# Sequence changes at a nanobody's interface with a pterin dehydratase

## The starting interface

The starting design is a 116-residue nanobody that uses both its framework and its complementarity-determining regions (CDRs) to sit against a putative pterin-4-alpha-carbinolamine dehydratase from Planctomycetota. All structures and binding effects described here are computed rather than measured.

Target sequence: MNGTSANALREKSCKPCEGGTEPLERDKVEQTLAELNGWDLDEGGKMIRRKWATRDFKTAVEFVNRVADVAEQEQHHPDLHLTGYRNVTIELTTHAIDGLSENDFIVAAKIDDLPVTLKKEQG

Starting design: QVQLQESGGGLVQAGGSLRLSCVASGRSISGIYMVWFRQAPGKERKFVAAIYGSSTYYAESVKGRFTISRDNAKNTVHLQMNSLKPEDTAVYYCHSRDSERGAGYWGKGTQVTVSS

Predicted complex (target, then binder):
Amino acid sequence: MNGTSANALREKSCKPCEGGTEPLERDKVEQTLAELNGWDLDEGGKMIRRKWATRDFKTAVEFVNRVADVAEQEQHHPDLHLTGYRNVTIELTTHAIDGLSENDFIVAAKIDDLPVTLKKEQG
Amino acid sequence: QVQLQESGGGLVQAGGSLRLSCVASGRSISGIYMVWFRQAPGKERKFVAAIYGSSTYYAESVKGRFTISRDNAKNTVHLQMNSLKPEDTAVYYCHSRDSERGAGYWGKGTQVTVSS
Repeated sequence: MNGTSANALREKSCKPCEGGTEPLERDKVEQTLAELNGWDLDEGGKMIRRKWATRDFKTAVEFVNRVADVAEQEQHHPDLHLTGYRNVTIELTTHAIDGLSENDFIVAAKIDDLPVTLKKEQG
Repeated sequence: QVQLQESGGGLVQAGGSLRLSCVASGRSISGIYMVWFRQAPGKERKFVAAIYGSSTYYAESVKGRFTISRDNAKNTVHLQMNSLKPEDTAVYYCHSRDSERGAGYWGKGTQVTVSS
């Protein structure tokens, strides 16, 4: 179930958010987030975010570069944060509409499909 | 890694109440996003209510009738459902999101049937 909707998002291409595009309603945002597994809303409900604790610094940089490739291909750019030498936080929002659009979820789904080596989970 | 188990469903007459519970194991729920969804036969899964930190959110169709809450000591999320209507009939699923670990989890669901 969850992979089917994420697969549909990954197959789409971002469209420009021109005048008349409205932010997605909360119900739609929640339903779409459920398909991605691991992205959250911020407290304002206008941004989605996910974190990766990668294996090491070089892994983090390589992952960020792959994210940049997706962002450039889609012409929709997340905020990227590399902190603590190996922790990557990615945030997606659509500034033009002060909220979330399908583009945010398309890019999120494509980022989820990128190869990345994580540190082993330690409780 | 996280396992979710719903309970509290059943058959109830319209106007009645039910309290659903979702017990989590494998990790504390105090810092993660918890959501209830429901799915009626032949329909797509729909958002019902969410809790994250101190904030709660509700679908318009349940606002004022349903209350989501969290008991961190029991690692449990509740959905208090009042003034139930036949259209609330569905399987109710507990869902958890954890962006710090990049993971999401689903329970197996609990059936709620509201008779008119």

Numbering runs sequentially along each chain and follows no antibody scheme. The binder's framework aromatics Phe37, Phe47 and Trp106 cover a target helix bearing Asp27, Glu30, Gln31 and Ala34. Tyr33 of CDR1 and Tyr57 of CDR2 meet target Arg26. In CDR3, Arg97 forms salt bridges with target Glu30 and Asp40, Ser99 shares a backbone hydrogen bond with target Lys51, and Glu100 and Arg101 pair with target Lys51 and Glu121, respectively.

## CDR2 and the CDR3 loop

The Ala50Gly/Tyr105Ser variant is predicted to show weaker binding than the running best, here the starting design. Binder Ala50 grazes target Glu30, whereas glycine makes no lasting contact, and neither residue at binder position 105 engages the target. Binder Phe47 loses its backbone hydrogen bond to target Gln31, and binder Arg97 its salt bridge to target Asp40, suggesting an indirect effect of either edit or both.

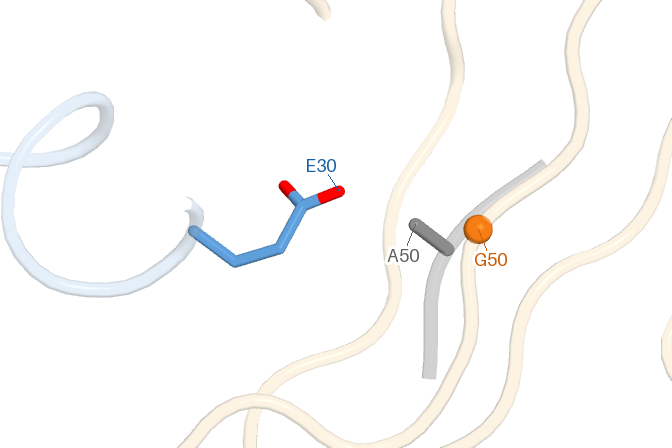
Ala50Gly is shown near target Glu30, with the old side chain in gray, the new in orange and the target in blue. Here and below, any dashes link polar atoms that lie close in one sampled model; the text counts only contacts that most of the models share.

The Arg101Lys/Ala103His variant's computed affinity for the target decreases. Lysine keeps the positive charge in CDR3 but is shorter than arginine, and the salt bridge to target Glu121 fades to a marginal contact. Binder His103, like alanine, only brushes target Asn37 and Gly38. The lost bridge may outweigh a new contact between framework Glu44 and target Met1, although the edits cannot be separated.

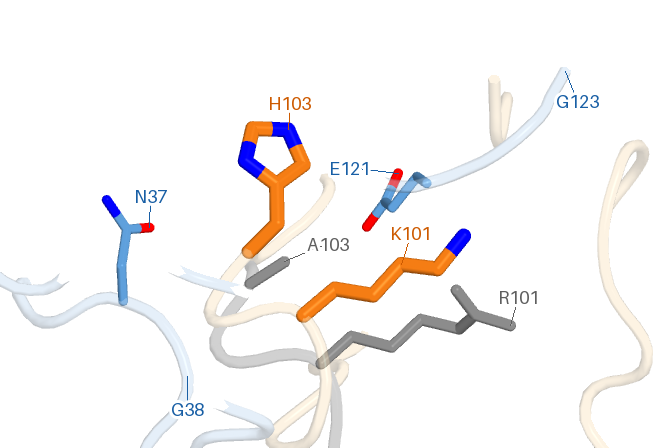
Arg101Lys and Ala103His appear with target Asn37, Gly38 and Glu121.

If Gly102Pro is made in this binder, predicted binding goes down sharply. Binder Gly102 lies lightly against target Asn37, Gly38, Arg50 and Lys51, while the proline variant cannot be placed reliably. Proline restricts the backbone and lacks an amide hydrogen, so it may prevent a loop shape that glycine allows.

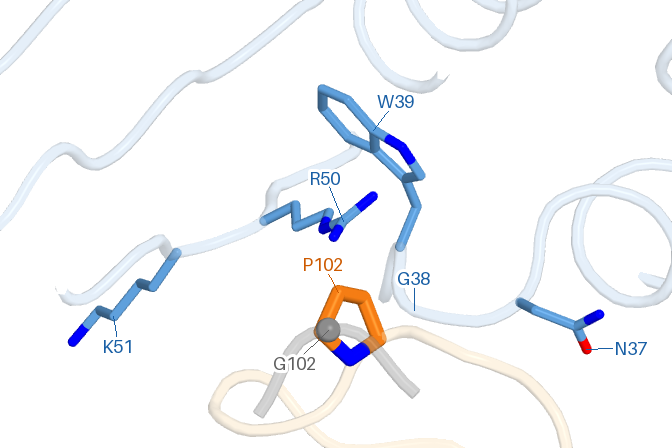
Gly102Pro is laid onto the earlier pose beside target Asn37, Gly38, Arg50 and Lys51.

Once Glu100Tyr and Ala103Ser are in the sequence, affinity is expected to be lower. Binder Tyr100 still rests against target Lys51 but, being neutral, cannot form glutamate's salt bridge. Binder Ser103 stays at the fringe of target Asn37 and Gly38, and binder Phe47 loses its backbone hydrogen bond to target Gln31. Either edit could contribute.

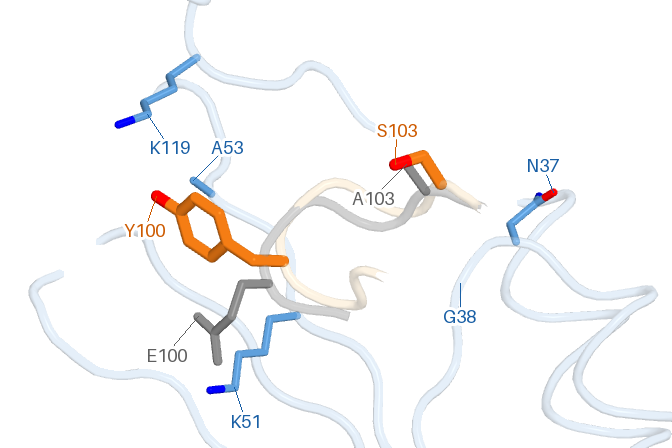
Glu100Tyr and Ala103Ser appear with target Asn37, Gly38 and Lys51.

The Tyr57Arg variant is predicted to show much weaker binding than the running best. The CDR2 tyrosine lies against target Arg26, and its replacement leaves no dependable model of the complex. An aromatic ring is a good neighbour for arginine, whereas another positive charge plausibly repels it.

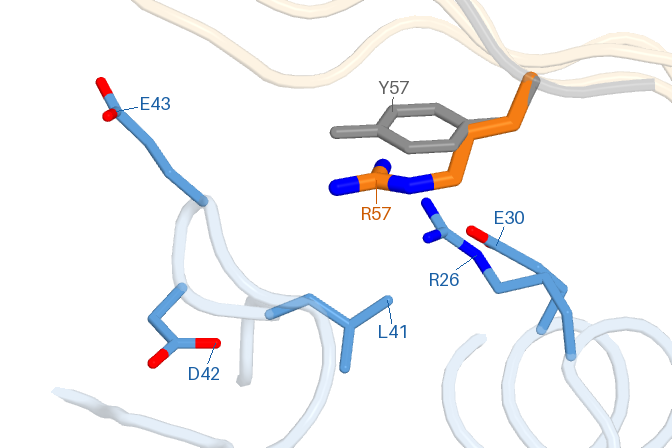
Tyr57Arg is laid onto the earlier pose near target Arg26, Glu30 and Glu43.

The Tyr52Leu variant's modelled affinity for the target is roughly maintained. Binder Tyr52 has no persistent target contact in this design, and leucine only skims target Leu41 and Glu43. Little seems to be lost or gained, and the edit is not carried forward.

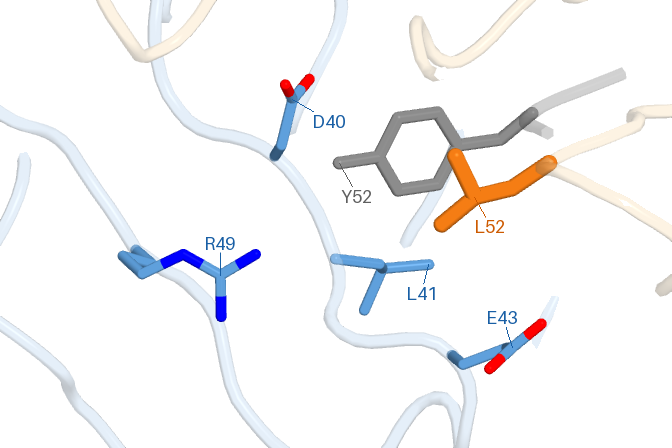
Tyr52Leu is shown with target Asp40, Leu41, Glu43 and Arg49.

If Asp98Phe and Tyr105Trp are made together, predicted binding goes down steeply. Beforehand, binder Asp98 scarcely reaches target Gly38 and binder Tyr105 has no stable target partner; afterwards, the binder's placement is uncertain. Direct contacts do not explain the loss, though larger aromatic groups might reshape CDR3.

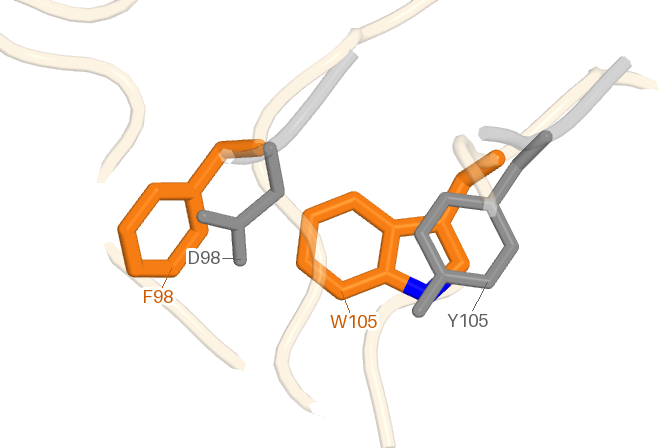
Asp98Phe and Tyr105Trp are shown with no target residue close enough to draw.

Once Asp98Gln and Gly102Ser are in the sequence, affinity is expected to be far lower. Both original residues lie lightly against target Gly38, and the variant has no convincing position on the target. Removing the aspartate's charge or giving the glycine a side chain could each disturb the loop, and their effects cannot be distinguished.

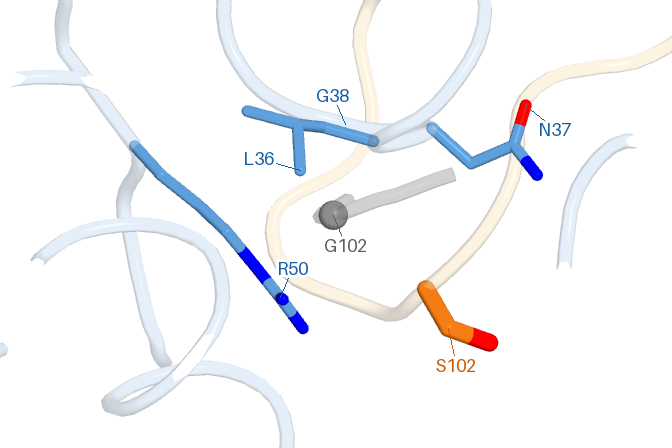
Gly102Ser is laid onto the earlier pose near target Asn37, Gly38 and Arg50.

The Glu100Asp variant is predicted to show stronger binding than the running best. Aspartate keeps the charge but is one methylene shorter, and the salt bridge and packing with target Lys51 dwindle to a faint contact. Elsewhere, binder Tyr33 trades its hydrogen bond to target Arg26 for one to the backbone of target Asp42, and framework Glu44 settles against target Met1. The gain may therefore come from a small reseating of the binder. Glu100Asp is carried forward in the new running best.

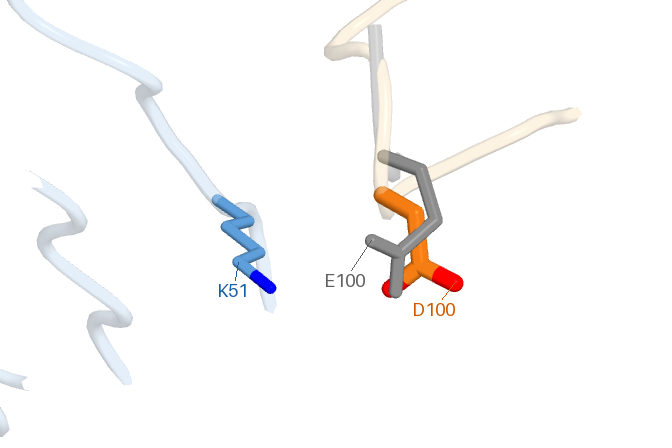
Glu100Asp is shown beside target Lys51.

## CDR1 and the far end of CDR3

The Ile32Leu variant's computed affinity for the target decreases greatly. Neither isomer holds a target contact, but the adjacent binder Tyr33 gives up the backbone of target Asp42 and hydrogen-bonds to target Arg26 and Glu30. Binder Arg97 also loses its packing against target Asp40. The β-branched isoleucine may help to orient CDR1 from behind.

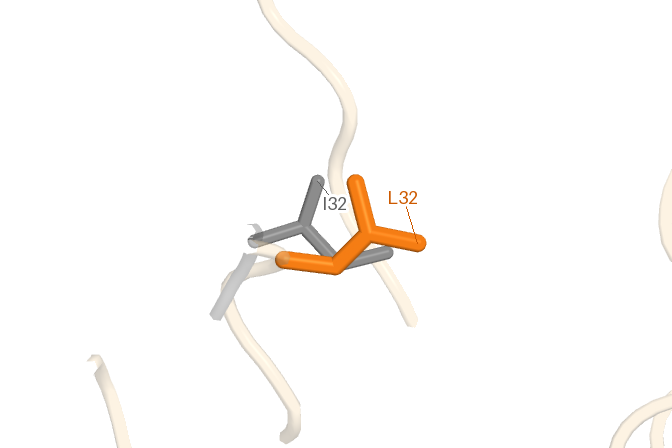
Ile32Leu is shown with the old binder laid onto the new pose and no target residue within drawing range.

If Ala103Leu is made in this binder, predicted binding goes down markedly. Leucine engages target Asn37 and Gly38 no more closely than alanine, and this polar loop offers little to a hydrophobic group. Binder Tyr33 again switches from the backbone of target Asp42 to target Arg26 and Glu30, while framework Glu44 leaves target Met1. The added bulk may shift how the binder sits.

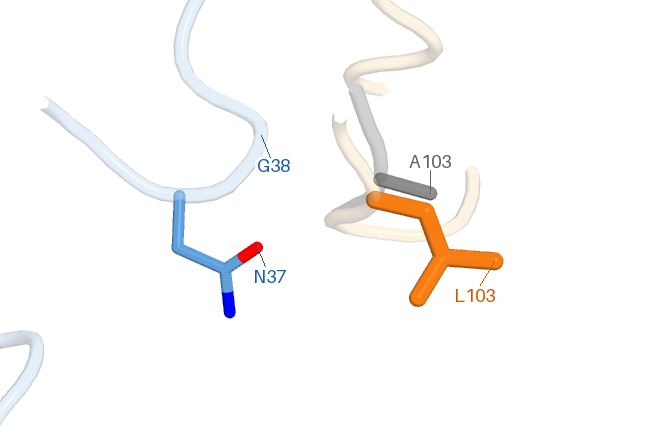
Ala103Leu is shown beside target Asn37 and Gly38.

Once Ser28Thr and Gly104Ala are in the sequence, affinity is expected to be much higher. Binder position 28 has no sustained target contact with either residue, and position 104 merely exchanges a glancing contact with target Asn37 for one with target Gly38. These contacts do not account for the gain. Each edit adds a methyl group that might steady its loop, but neither can be credited alone. Both join Glu100Asp in the running best.

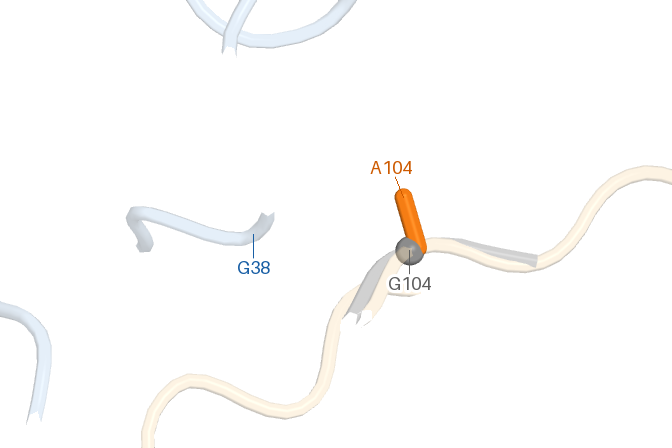
Gly104Ala is shown beside target Gly38.

## Residues facing the target's helix and adjoining loop

The Arg97Lys variant is predicted to show far weaker binding than the running best. Binder Lys97 still lies against target Leu33 and Asp40, but it hydrogen-bonds to the backbone of target Leu33 and Leu36 in place of bridging target Glu30 and Asp40. Binder Tyr33 also loses the bonds it makes in the running best to the backbone of target Asp42 and Glu43, and new CDR2 contacts there do not compensate. Charge alone seems insufficient, probably because arginine's broad guanidinium group can span both acids.

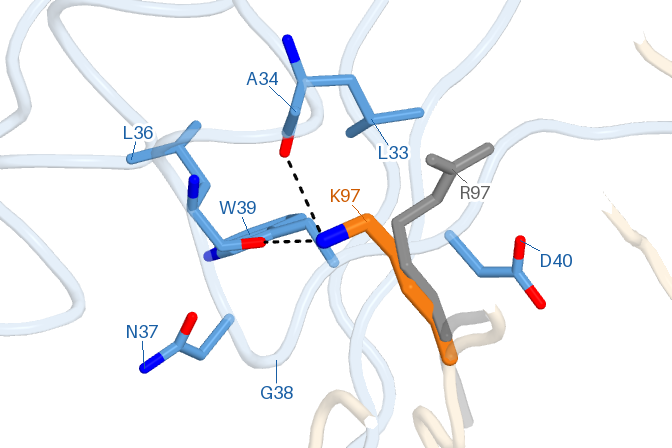
Arg97Lys appears with target Leu33, Leu36 and Asp40.

The Tyr57Ala/Arg97Tyr variant's modelled affinity for the target decreases severely. The edits remove the ring that meets target Arg26 and the charge that pairs with target Glu30 and Asp40, and no trustworthy complex emerges. Both losses are plausible causes, but their shares are unknown.

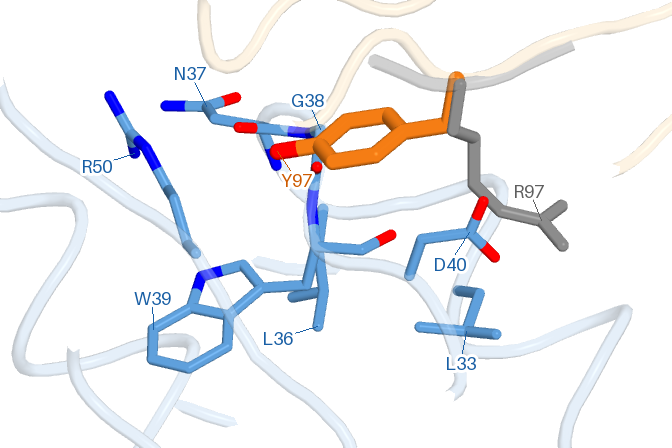
Arg97Tyr is laid onto the earlier pose near target Leu33, Trp39 and Asp40.

If Arg97Asn is made in this binder, predicted binding goes down sharply. The short, neutral asparagine contacts target Trp39 and Asp40 and hydrogen-bonds to the backbone of the former, but the salt bridges disappear. Binder Tyr33 moves its hydrogen bonds from the target loop to target Arg26 and Glu30. As with lysine, bonding to the backbone appears a poor substitute for pairing with the acids.

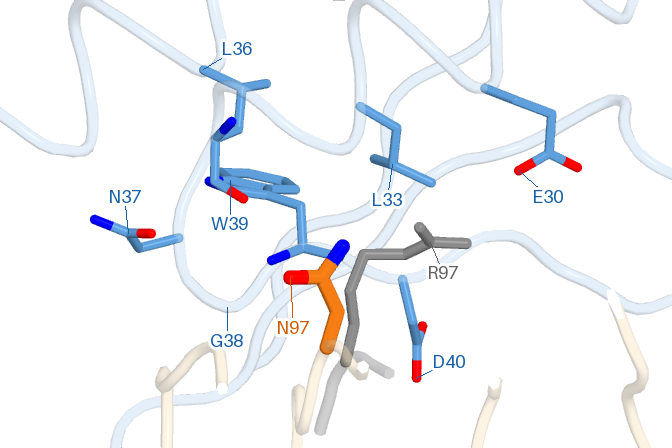
Arg97Asn appears with target Glu30, Trp39 and Asp40.

Once Tyr33Leu is in the sequence, affinity is expected to be lower. Binder Tyr33 lies along target Leu41 and Asp42 and hydrogen-bonds to the backbone of target Asp42 and Glu43. Leucine retains only the contact with target Leu41. Its shorter reach and lack of a hydroxyl probably explain the decline.

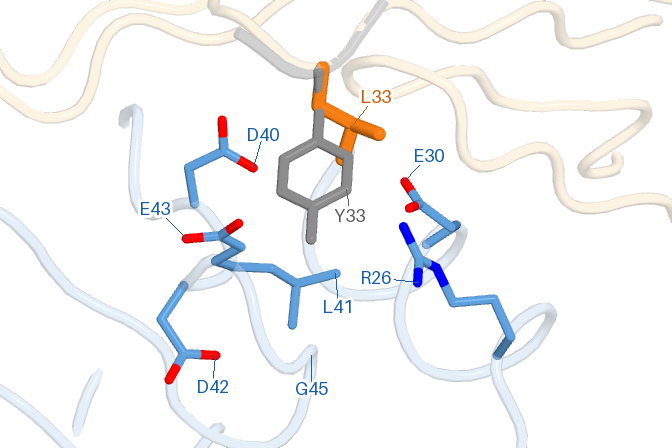
Tyr33Leu is shown with target Leu41, Asp42 and Glu43.

The Asp100Gly/Gly102Leu variant is predicted to show much weaker binding than the running best. Both original residues make only light contact, at and around target Lys51, yet the variant cannot be positioned with confidence. Leucine may crowd the space beside target Asn37, Gly38 and Arg50, or moving the glycine may alter how CDR3 bends.

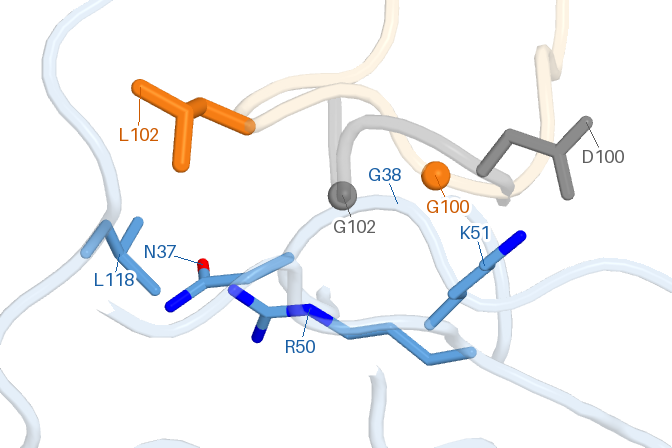
Asp100Gly and Gly102Leu are laid onto the earlier pose near target Asn37, Gly38, Arg50 and Lys51.

## The interface as a whole

The best design overall carries Ser28Thr, Glu100Asp and Gly104Ala. It is predicted to bind far better than the starting design, and its interface is modelled with confidence.

Final design: QVQLQESGGGLVQAGGSLRLSCVASGRTISGIYMVWFRQAPGKERKFVAAIYGSSTYYAESVKGRFTISRDNAKNTVHLQMNSLKPEDTAVYYCHSRDSDRGAAYWGKGTQVTVSS

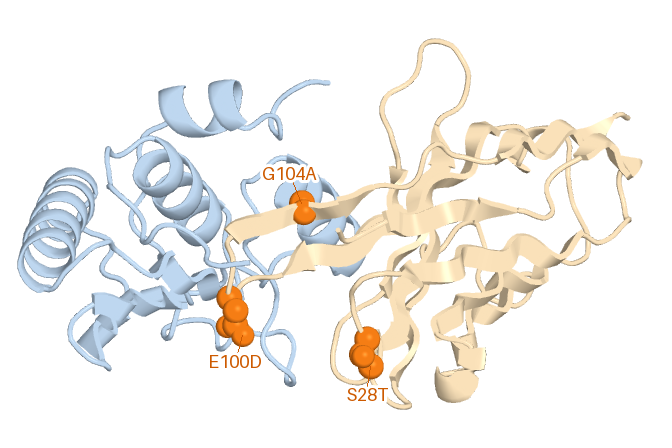
The final complex shows the target in pale blue and the binder in pale orange, with side chains that differ from the start as orange spheres.

The predictions favor arginine at binder position 97 to bridge target Glu30 and Asp40, tyrosine at 33 to reach the backbone of target Asp42 and Glu43, and tyrosine at 57 against target Arg26. Framework Phe37, Phe47 and Trp106 cover the target helix, framework Glu44 meets target Met1, and binder Ser99 bonds to the backbone of target Lys51, although no variant tests these positions. Binder Tyr52 hydrogen-bonds to target Glu43 in the final model, but leucine is tolerated there in the starting design.

Around this core, the predictions favor modest changes to the binder: aspartate at 100, and threonine at 28 together with alanine at 104. They also favor keeping binder Ile32, Gly102 and Ala103 and, less certainly because it changes only alongside other residues, Asp98. The binder edits to avoid are replacing Arg97, placing arginine at 57 or proline at 102, and introducing leucine at 32, 33 or 103. Several of these positions scarcely meet the target, which suggests that the residues shaping the loops deserve as much care as those making the contacts.